The surface covered by this binder was mostly helical, with an acidic stretch on one side, a basic stretch on the other and exposed hydrophobic side chains among them. It belonged to a putative MazG nucleotide pyrophosphohydrolase, and the binder was a 65-residue miniprotein with two helices.

The target: MSFSELIGNVQKWSSAKGLDKSDARKQMLKLFEEFGELNAGIAKNNTTLIKDSIGDVMVVLTILCQQLNLDAREIFLTADSLTIHHPKTLEIEVLSLITGGLIGKLSTAILNRTNRTHGIKSNLIIREIVLKLHFISKYYDFTKEQCFETAWNEIKDRTGKMVDGVFVKDSDL

The starting binder: SDDDAGLPPEEKEDRRAVRKKLFEKHGKELQDVIRDAKAQGSPTEDQKEVIQGLITLILELVLAL

The predicted pose of the binder on its target:
Amino acid sequence: MSFSELIGNVQKWSSAKGLDKSDARKQMLKLFEEFGELNAGIAKNNTTLIKDSIGDVMVVLTILCQQLNLDAREIFLTADSLTIHHPKTLEIEVLSLITGGLIGKLSTAILNRTNRTHGIKSNLIIREIVLKLHFISKYYDFTKEQCFETAWNEIKDRTGKMVDGVFVKDSDL
Amino acid sequence: SDDDAGLPPEEKEDRRAVRKKLFEKHGKELQDVIRDAKAQGSPTEDQKEVIQGLITLILELVLAL
Repeated sequence: MSFSELIGNVQKWSSAKGLDKSDARKQMLKLFEEFGELNAGIAKNNTTLIKDSIGDVMVVLTILCQQLNLDAREIFLTADSLTIHHPKTLEIEVLSLITGGLIGKLSTAILNRTNRTHGIKSNLIIREIVLKLHFISKYYDFTKEQCFETAWNEIKDRTGKMVDGVFVKDSDL
Repeated sequence: SDDDAGLPPEEKEDRRAVRKKLFEKHGKELQDVIRDAKAQGSPTEDQKEVIQGLITLILELVLAL
């Protein structure tokens, strides 16, 4: 399955659940949660958890892009190809802390009243987050595409219901 | 980039087509933000940040094409 097809499938799954029209603030809380699980994987050197968490972060970003009227496909397909002058020597903890800072900036951009500047700013920040996920993936010998495919295969048959604007899988009910 | 080297030809062309589209889109966004800043007399701090980010992105898109 191509990366473009994986993105489209997550978007269709999200739309079928009504997540695409849900509150971006709640989606940001989910983003912090999944990034926290990524950091738990890094701290424990648990490569299975790292791979799963990167994929889950990307699913959350796909849905967040829908909620913000941003094009996840354009961002995801091109973020890793824009590395010509980016340093390659960052320690994994530093790379993750920089990513956390970007997620914090994204929260601020979302909470501000929308205008042309804030929409463009959100796009640029999400692009940088995806670039950092690309580098984190490569550090562990994964691609972000592999991580995303793992996450899609886990959720594609998932059942559950919307509870107060959040999708809750049946096992958590 | 080197990360594209192992991709099927269809996926390489798809990514190239997206880069071209983004070059045009972000070029227009840059013009629009600069026009807004000129109409105001000077850019806000958020506008300065966005202008710099768009210039950097456009340059990277050009170099990747």

All structures and binding effects here were computed rather than measured, and could be mistaken. Each step altered the best design so far, initially the starting binder, and was compared with it.

The first step was A64->Q, near the end of the binder's second helix, where alanine grazed the target's S81 and L82. Computed binding stayed about level, and the change was left behind. Glutamine rested against S81, a contact that apparently added little.

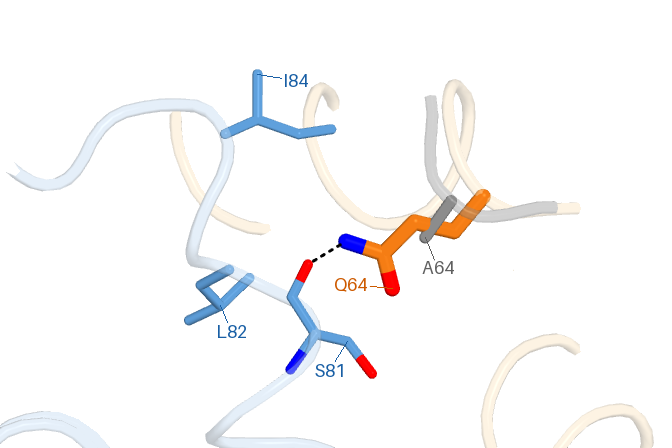
A64->Q beside the target's S81, L82 and I84, with the old side chain in gray, the new one in orange and target residues in blue. Each close-up shows one of several predicted models, with close polar atoms joined by dashes; the text goes by what most predictions agree on, which may be fewer bonds.

Next came D36->E/L61->W. In the first helix, D36 had a salt bridge to the target's R116; in the second, L61 had no lasting partner. The pair was predicted to weaken binding and was dropped. Glutamate kept the bridge and tryptophan reached the target's L82, but the binder's L57 left the target's L124. The bulky ring may have disturbed nearby packing, though neither change was tested alone.

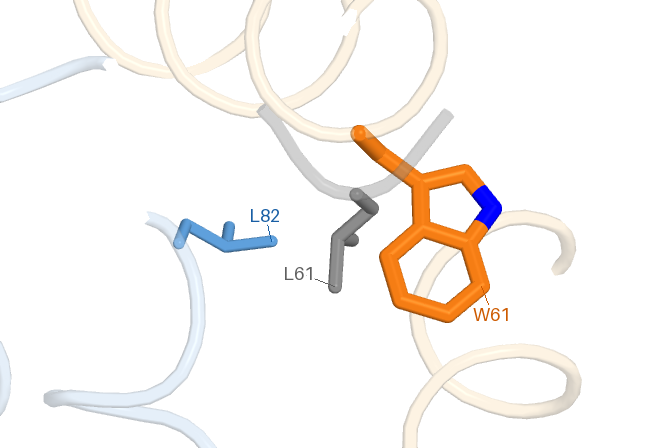
L61->W beside the target's L82.

D14->Q/D46->Y replaced an aspartate in each helix. D14 had a hydrogen bond to the target's S4 and a salt bridge to its R73, while D46 paired with its K121. Computed binding went down, so both aspartates stayed. Glutamine held on to S4, and tyrosine lay against the target's N115, T117, H118 and K121, perhaps a poor exchange for the lost charge pairs.

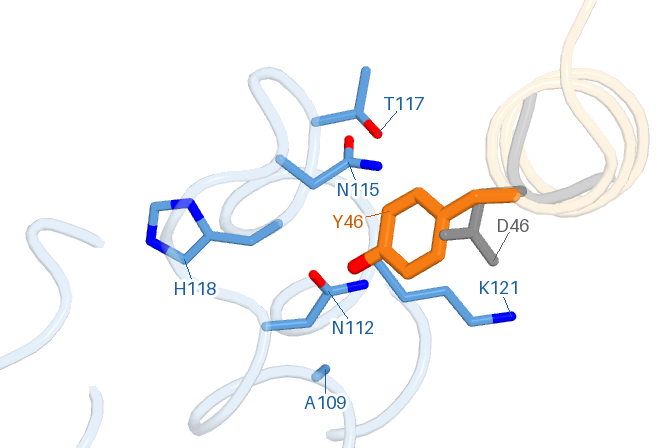
D46->Y among the target's N115, T117, H118 and K121.

R15->K/K25->Y altered the first helix, where R15 touched the target's L77 and bridged to its D80 and E145, and K25 paired with its E74. This variant was predicted to bind far more weakly and was set aside. Lysine kept L77 and D80 but missed E145, and tyrosine found no stable contact. The binder's K21 also lost its bridge to E74. These losses may have added up, but their shares could not be separated.

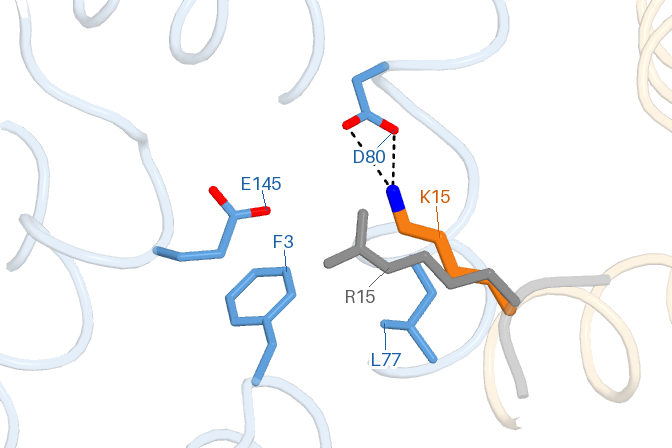
R15->K with the target's L77, D80 and E145.

L22->H replaced a first-helix leucine that lay against the target's E74 and T78. It was predicted to weaken binding, and leucine remained. Histidine touched only E74, and the bridge from the binder's K21 disappeared. A rigid, polar ring may have fitted this spot poorly.

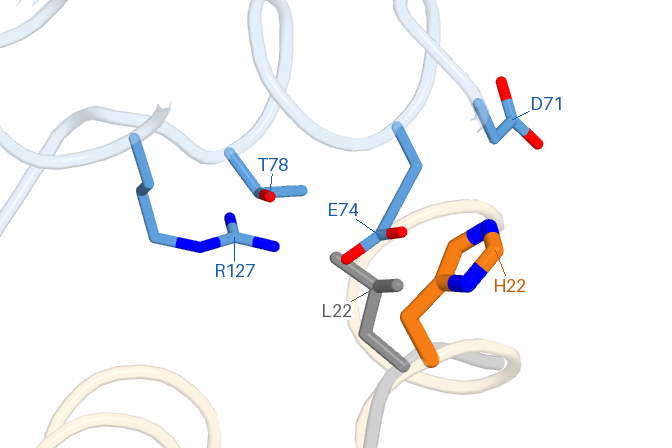
L22->H near the target's D71, E74, T78 and R127.

In the second helix, E60->S shortened a side chain resting on the target's L82. Predicted binding hardly moved, and serine was not adopted. It touched the target's L82 and I84, suggesting that the glutamate's charge had offered little beside these hydrophobic residues.

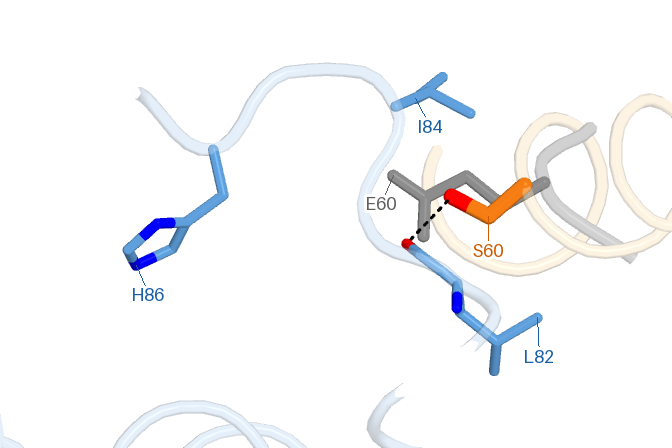
E60->S beside the target's L82 and I84.

R15->V/L22->H replaced both the arginine that met the target's L77, D80 and E145 and the leucine on its E74 and T78. Computed binding fell, and the pair was discarded. Valine retained only L77, while histidine hydrogen-bonded to the target's D71 and E74. Since histidine alone had already been unfavorable, the cost of losing arginine remained uncertain.

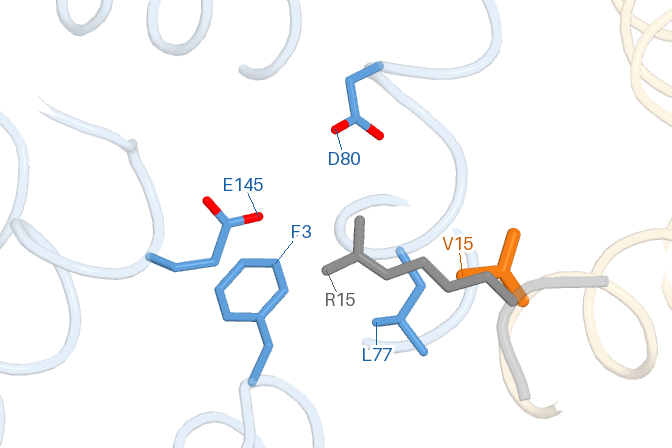
R15->V with the target's L77, D80 and E145.

Then came D32->Y/A64->V. In the first helix, D32 leaned on the target's R116 and formed a salt bridge with it; A64 skimmed its S81 and L82. The variant was predicted to bind more weakly and was not kept. Tyrosine touched R116 without pairing its charge, and valine still made only glancing contact. The lost bridge may have mattered, as may contacts lost elsewhere with the target's D80 and L124.

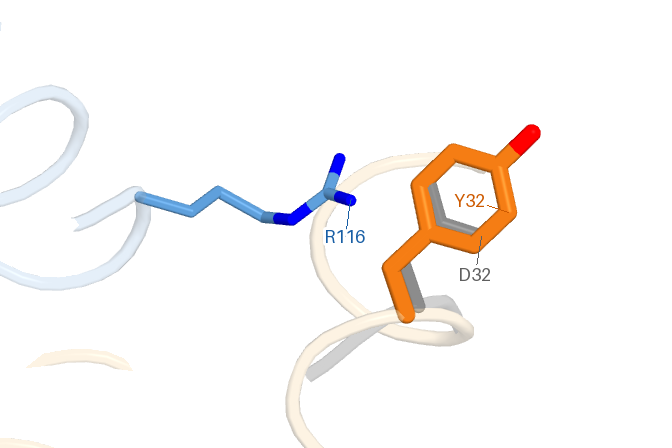
D32->Y beside the target's R116.

D3->V/E60->H changed both ends of the binder. In the opening loop, D3 had a hydrogen bond to the target's H134 and a salt bridge to its K138, but sat near its negatively charged D80. E60 rested on the target's L82. The pair was predicted to strengthen binding, and this became the best design so far. Valine brushed the target's D80 and T83, while histidine met its L82 and H85. Relief of charge repulsion, added ring packing or both could have been responsible.

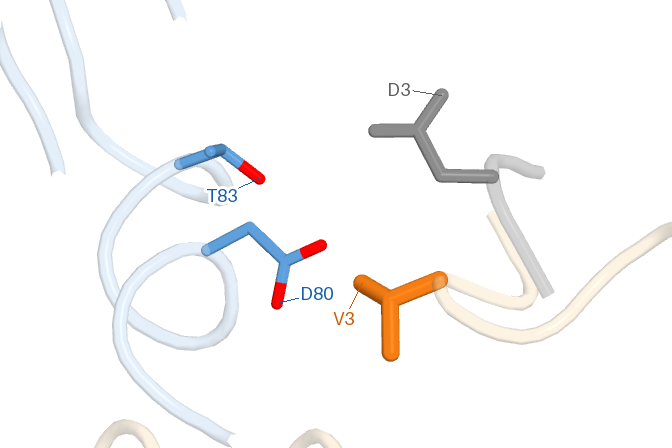
D3->V near the target's D80 and T83, with the old binder laid onto the new pose.

On that background, D14->E lengthened a side chain whose remaining contact was the bridge to the target's R73. Computed binding went up, and the change was carried forward. Glutamate kept the bridge, hydrogen-bonded to the target's S4 and settled against R73 and L77. Its extra methylene probably supplied reach and packing without sacrificing the charge.

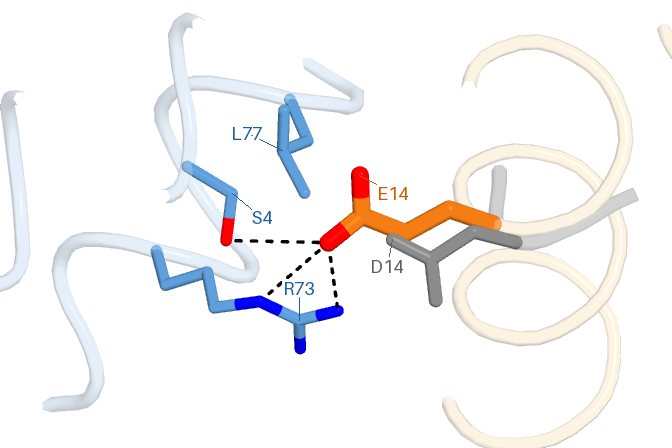
D14->E with the target's S4, R73 and L77.

L22->A trimmed the leucine lying on the target's E74 and T78. This variant was predicted to bind more tightly and became the best design so far. Alanine still touched E74, the binder's H26 gained a hydrogen bond to that residue, and the binder's V18 shifted onto the target's L77. A smaller side chain seemed to let the helix seat itself better, even though the binder's K21 gave up its salt bridge.

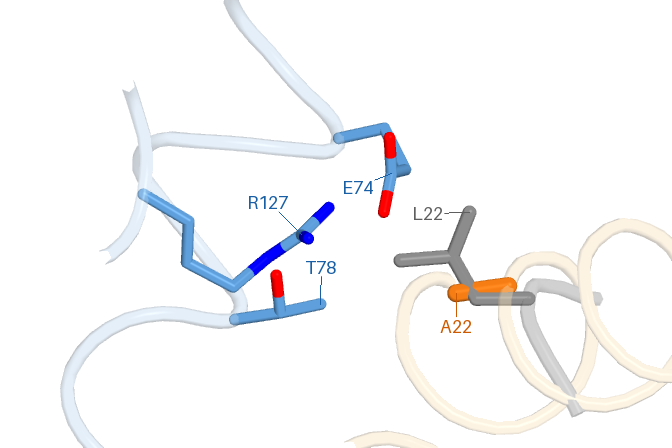
L22->A near the target's E74, T78 and R127.

E29->D shortened a first-helix residue that touched the target's I120. Computed binding was essentially unchanged, so glutamate stayed. Aspartate also reached I120, suggesting that either length would serve.

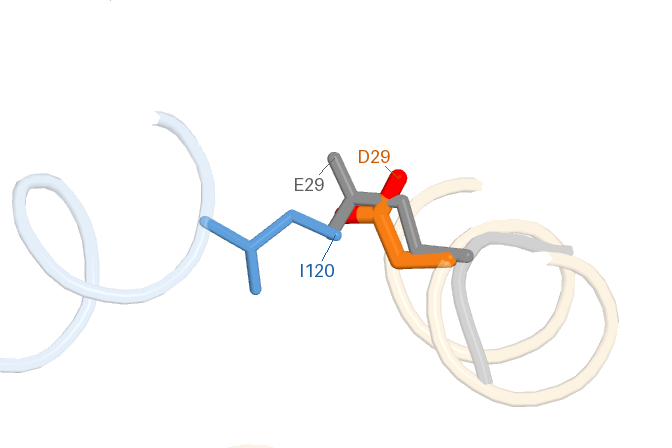
E29->D beside the target's I120.

A22->K put a positive charge where alanine met the target's E74. It was predicted to weaken binding sharply, and alanine was retained. Lysine touched E74 but formed no salt bridge, and the binder's second helix lost contacts with the target's T78, S81 and H85. The long side chain probably pushed the binder out of its favored position.

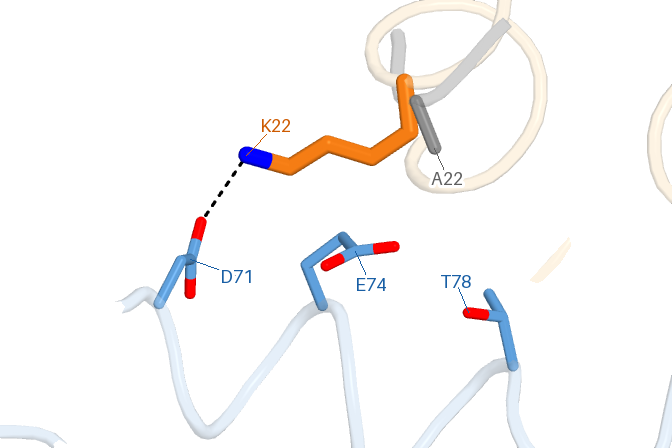
A22->K near the target's D71, E74 and T78.

V3->M replaced the loop valine, which by then nestled against the target's D80 and I84. Computed binding went down, and valine stayed. Methionine touched D80 and the target's S81 instead, so the loss of hydrophobic contact with I84 was a plausible cause.

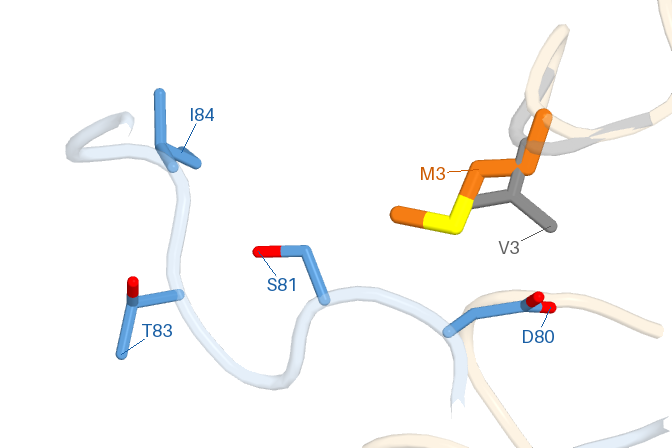
V3->M with the target's D80, S81, T83 and I84.

R15->H/A22->S exchanged the arginine on the target's L77, D80 and E145 and the alanine on its E74. The variant was predicted to bind about as tightly and was not taken forward. Histidine kept L77 without the salt bridges, while serine hydrogen-bonded to E74. Either those bridges mattered little, or the small, polar serine made up for them.

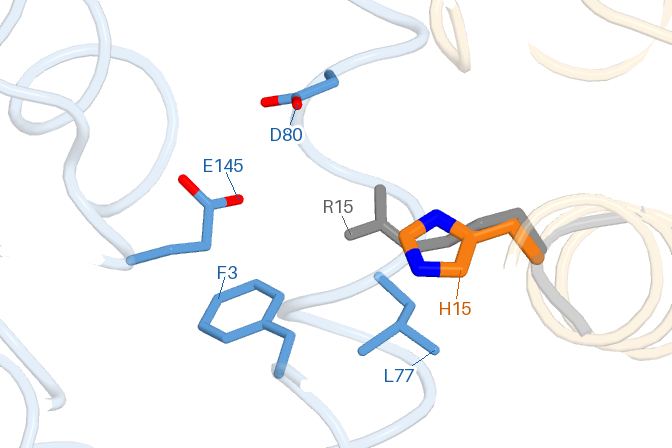
R15->H with the target's L77, D80 and E145.

In D32->E/V50->T, the aspartate had paired with the target's R116, and the second-helix valine had lain against its I120 and K121. Computed binding held roughly steady, and neither change was kept. Glutamate only grazed R116, and threonine touched the target's T117 and I120. This region appeared to tolerate modest rearrangement, even without that salt bridge.

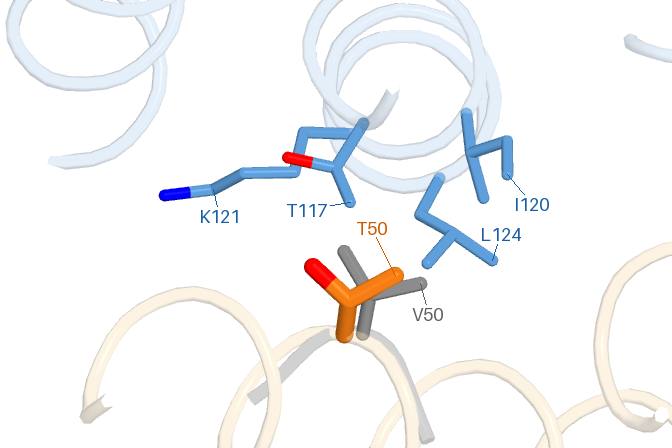
V50->T among the target's T117, I120, K121 and L124.

L63->V changed a residue near the binder's tail that lightly touched the target's I84 and H85. Predicted binding was much the same, so leucine remained. Valine sat more firmly on I84, apparently to little effect at this edge of the interface.

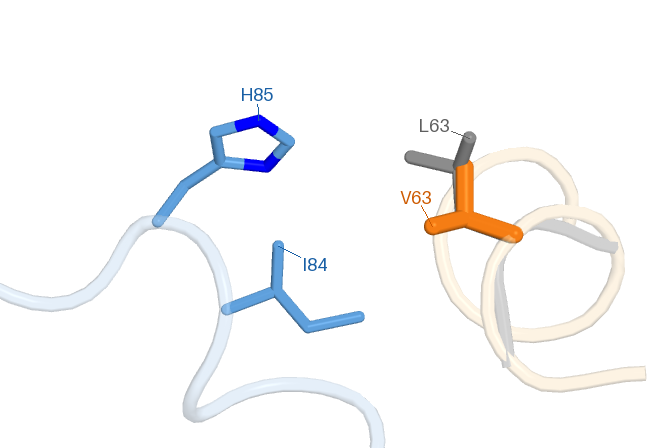
L63->V beside the target's I84 and H85.

A22->E placed an acid where alanine touched the target's E74. Computed binding dropped steeply, and the change was rejected. Glutamate gained a hydrogen bond to the target's T78 and a salt bridge to its R127, but brought like charge close to E74, which lost its hydrogen bond from the binder's H26. Bulk and repulsion likely outweighed the new contacts.

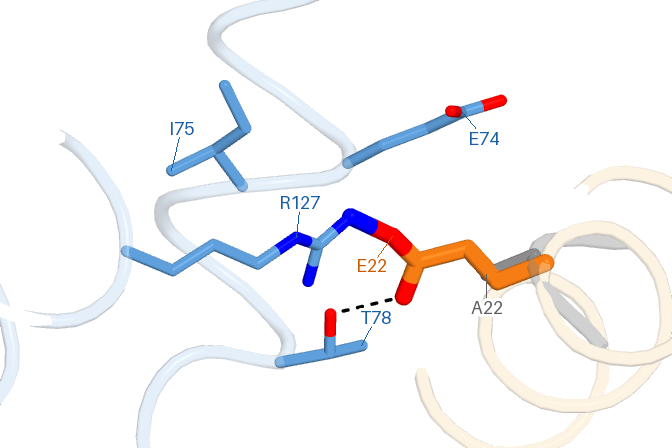
A22->E near the target's E74, T78 and R127.

D32->L/L57->E replaced the aspartate paired with the target's R116 and a second-helix leucine resting on its L124 and R127. The variant was predicted to bind more weakly and was set aside. The new leucine touched R116 without a bridge, while glutamate bridged to R127 but left L124. Putting a charge on a hydrophobic patch may have been costly, though either change could have contributed.

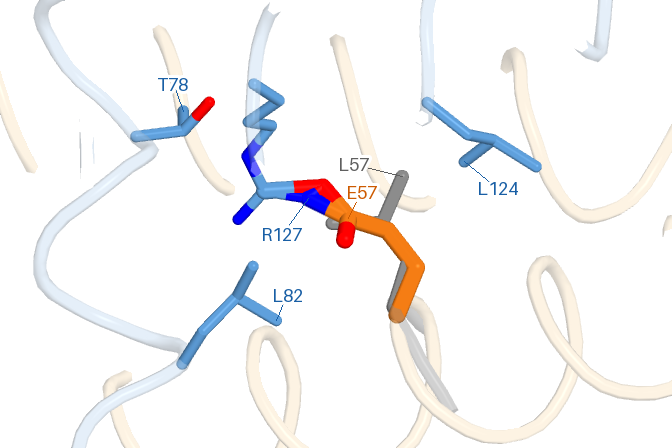
L57->E with the target's L82, L124 and R127.

The best design overall therefore carried D3->V/D14->E/L22->A/E60->H. It was predicted to bind far more tightly than the start, and its interface was modelled with confidence.

Its sequence: SDVDAGLPPEEKEERRAVRKKAFEKHGKELQDVIRDAKAQGSPTEDQKEVIQGLITLILHLVLAL

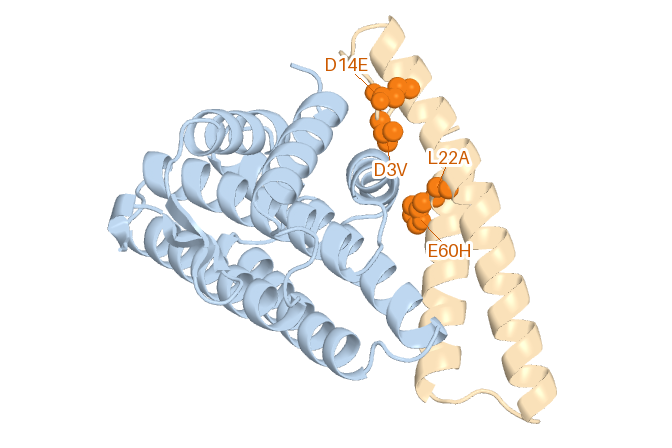
The whole final complex, with the target in pale blue, the binder in pale orange and side chains that differ from the start as orange spheres.

So what did this target want from a binder? The predictions most clearly favored a small residue at binder position 22, facing the target's E74, and a glutamate at 14, long enough to engage the target's S4, R73 and L77 together. They preferred valine to methionine at 3, beside the target's D80 and I84. Histidine at 60, against the target's L82 and H85, was favored together with that valine, but was never tested alone.

The rest of the modelled interface set the binder's hydrophobic V50, L54 and L57 along the target's I120 and L124. The binder's basic R15 and K25 faced the acidic stretch, and its acidic D32, D36, D46 and E49 faced the basic one, although no individual salt bridge was shown to be essential. The predictions generally disfavored variants that traded these charge pairs for aromatic or hydrophobic side chains, with the caveat that those changes came in pairs. Above all, they argued against bulk at position 22, especially a long side chain of either charge.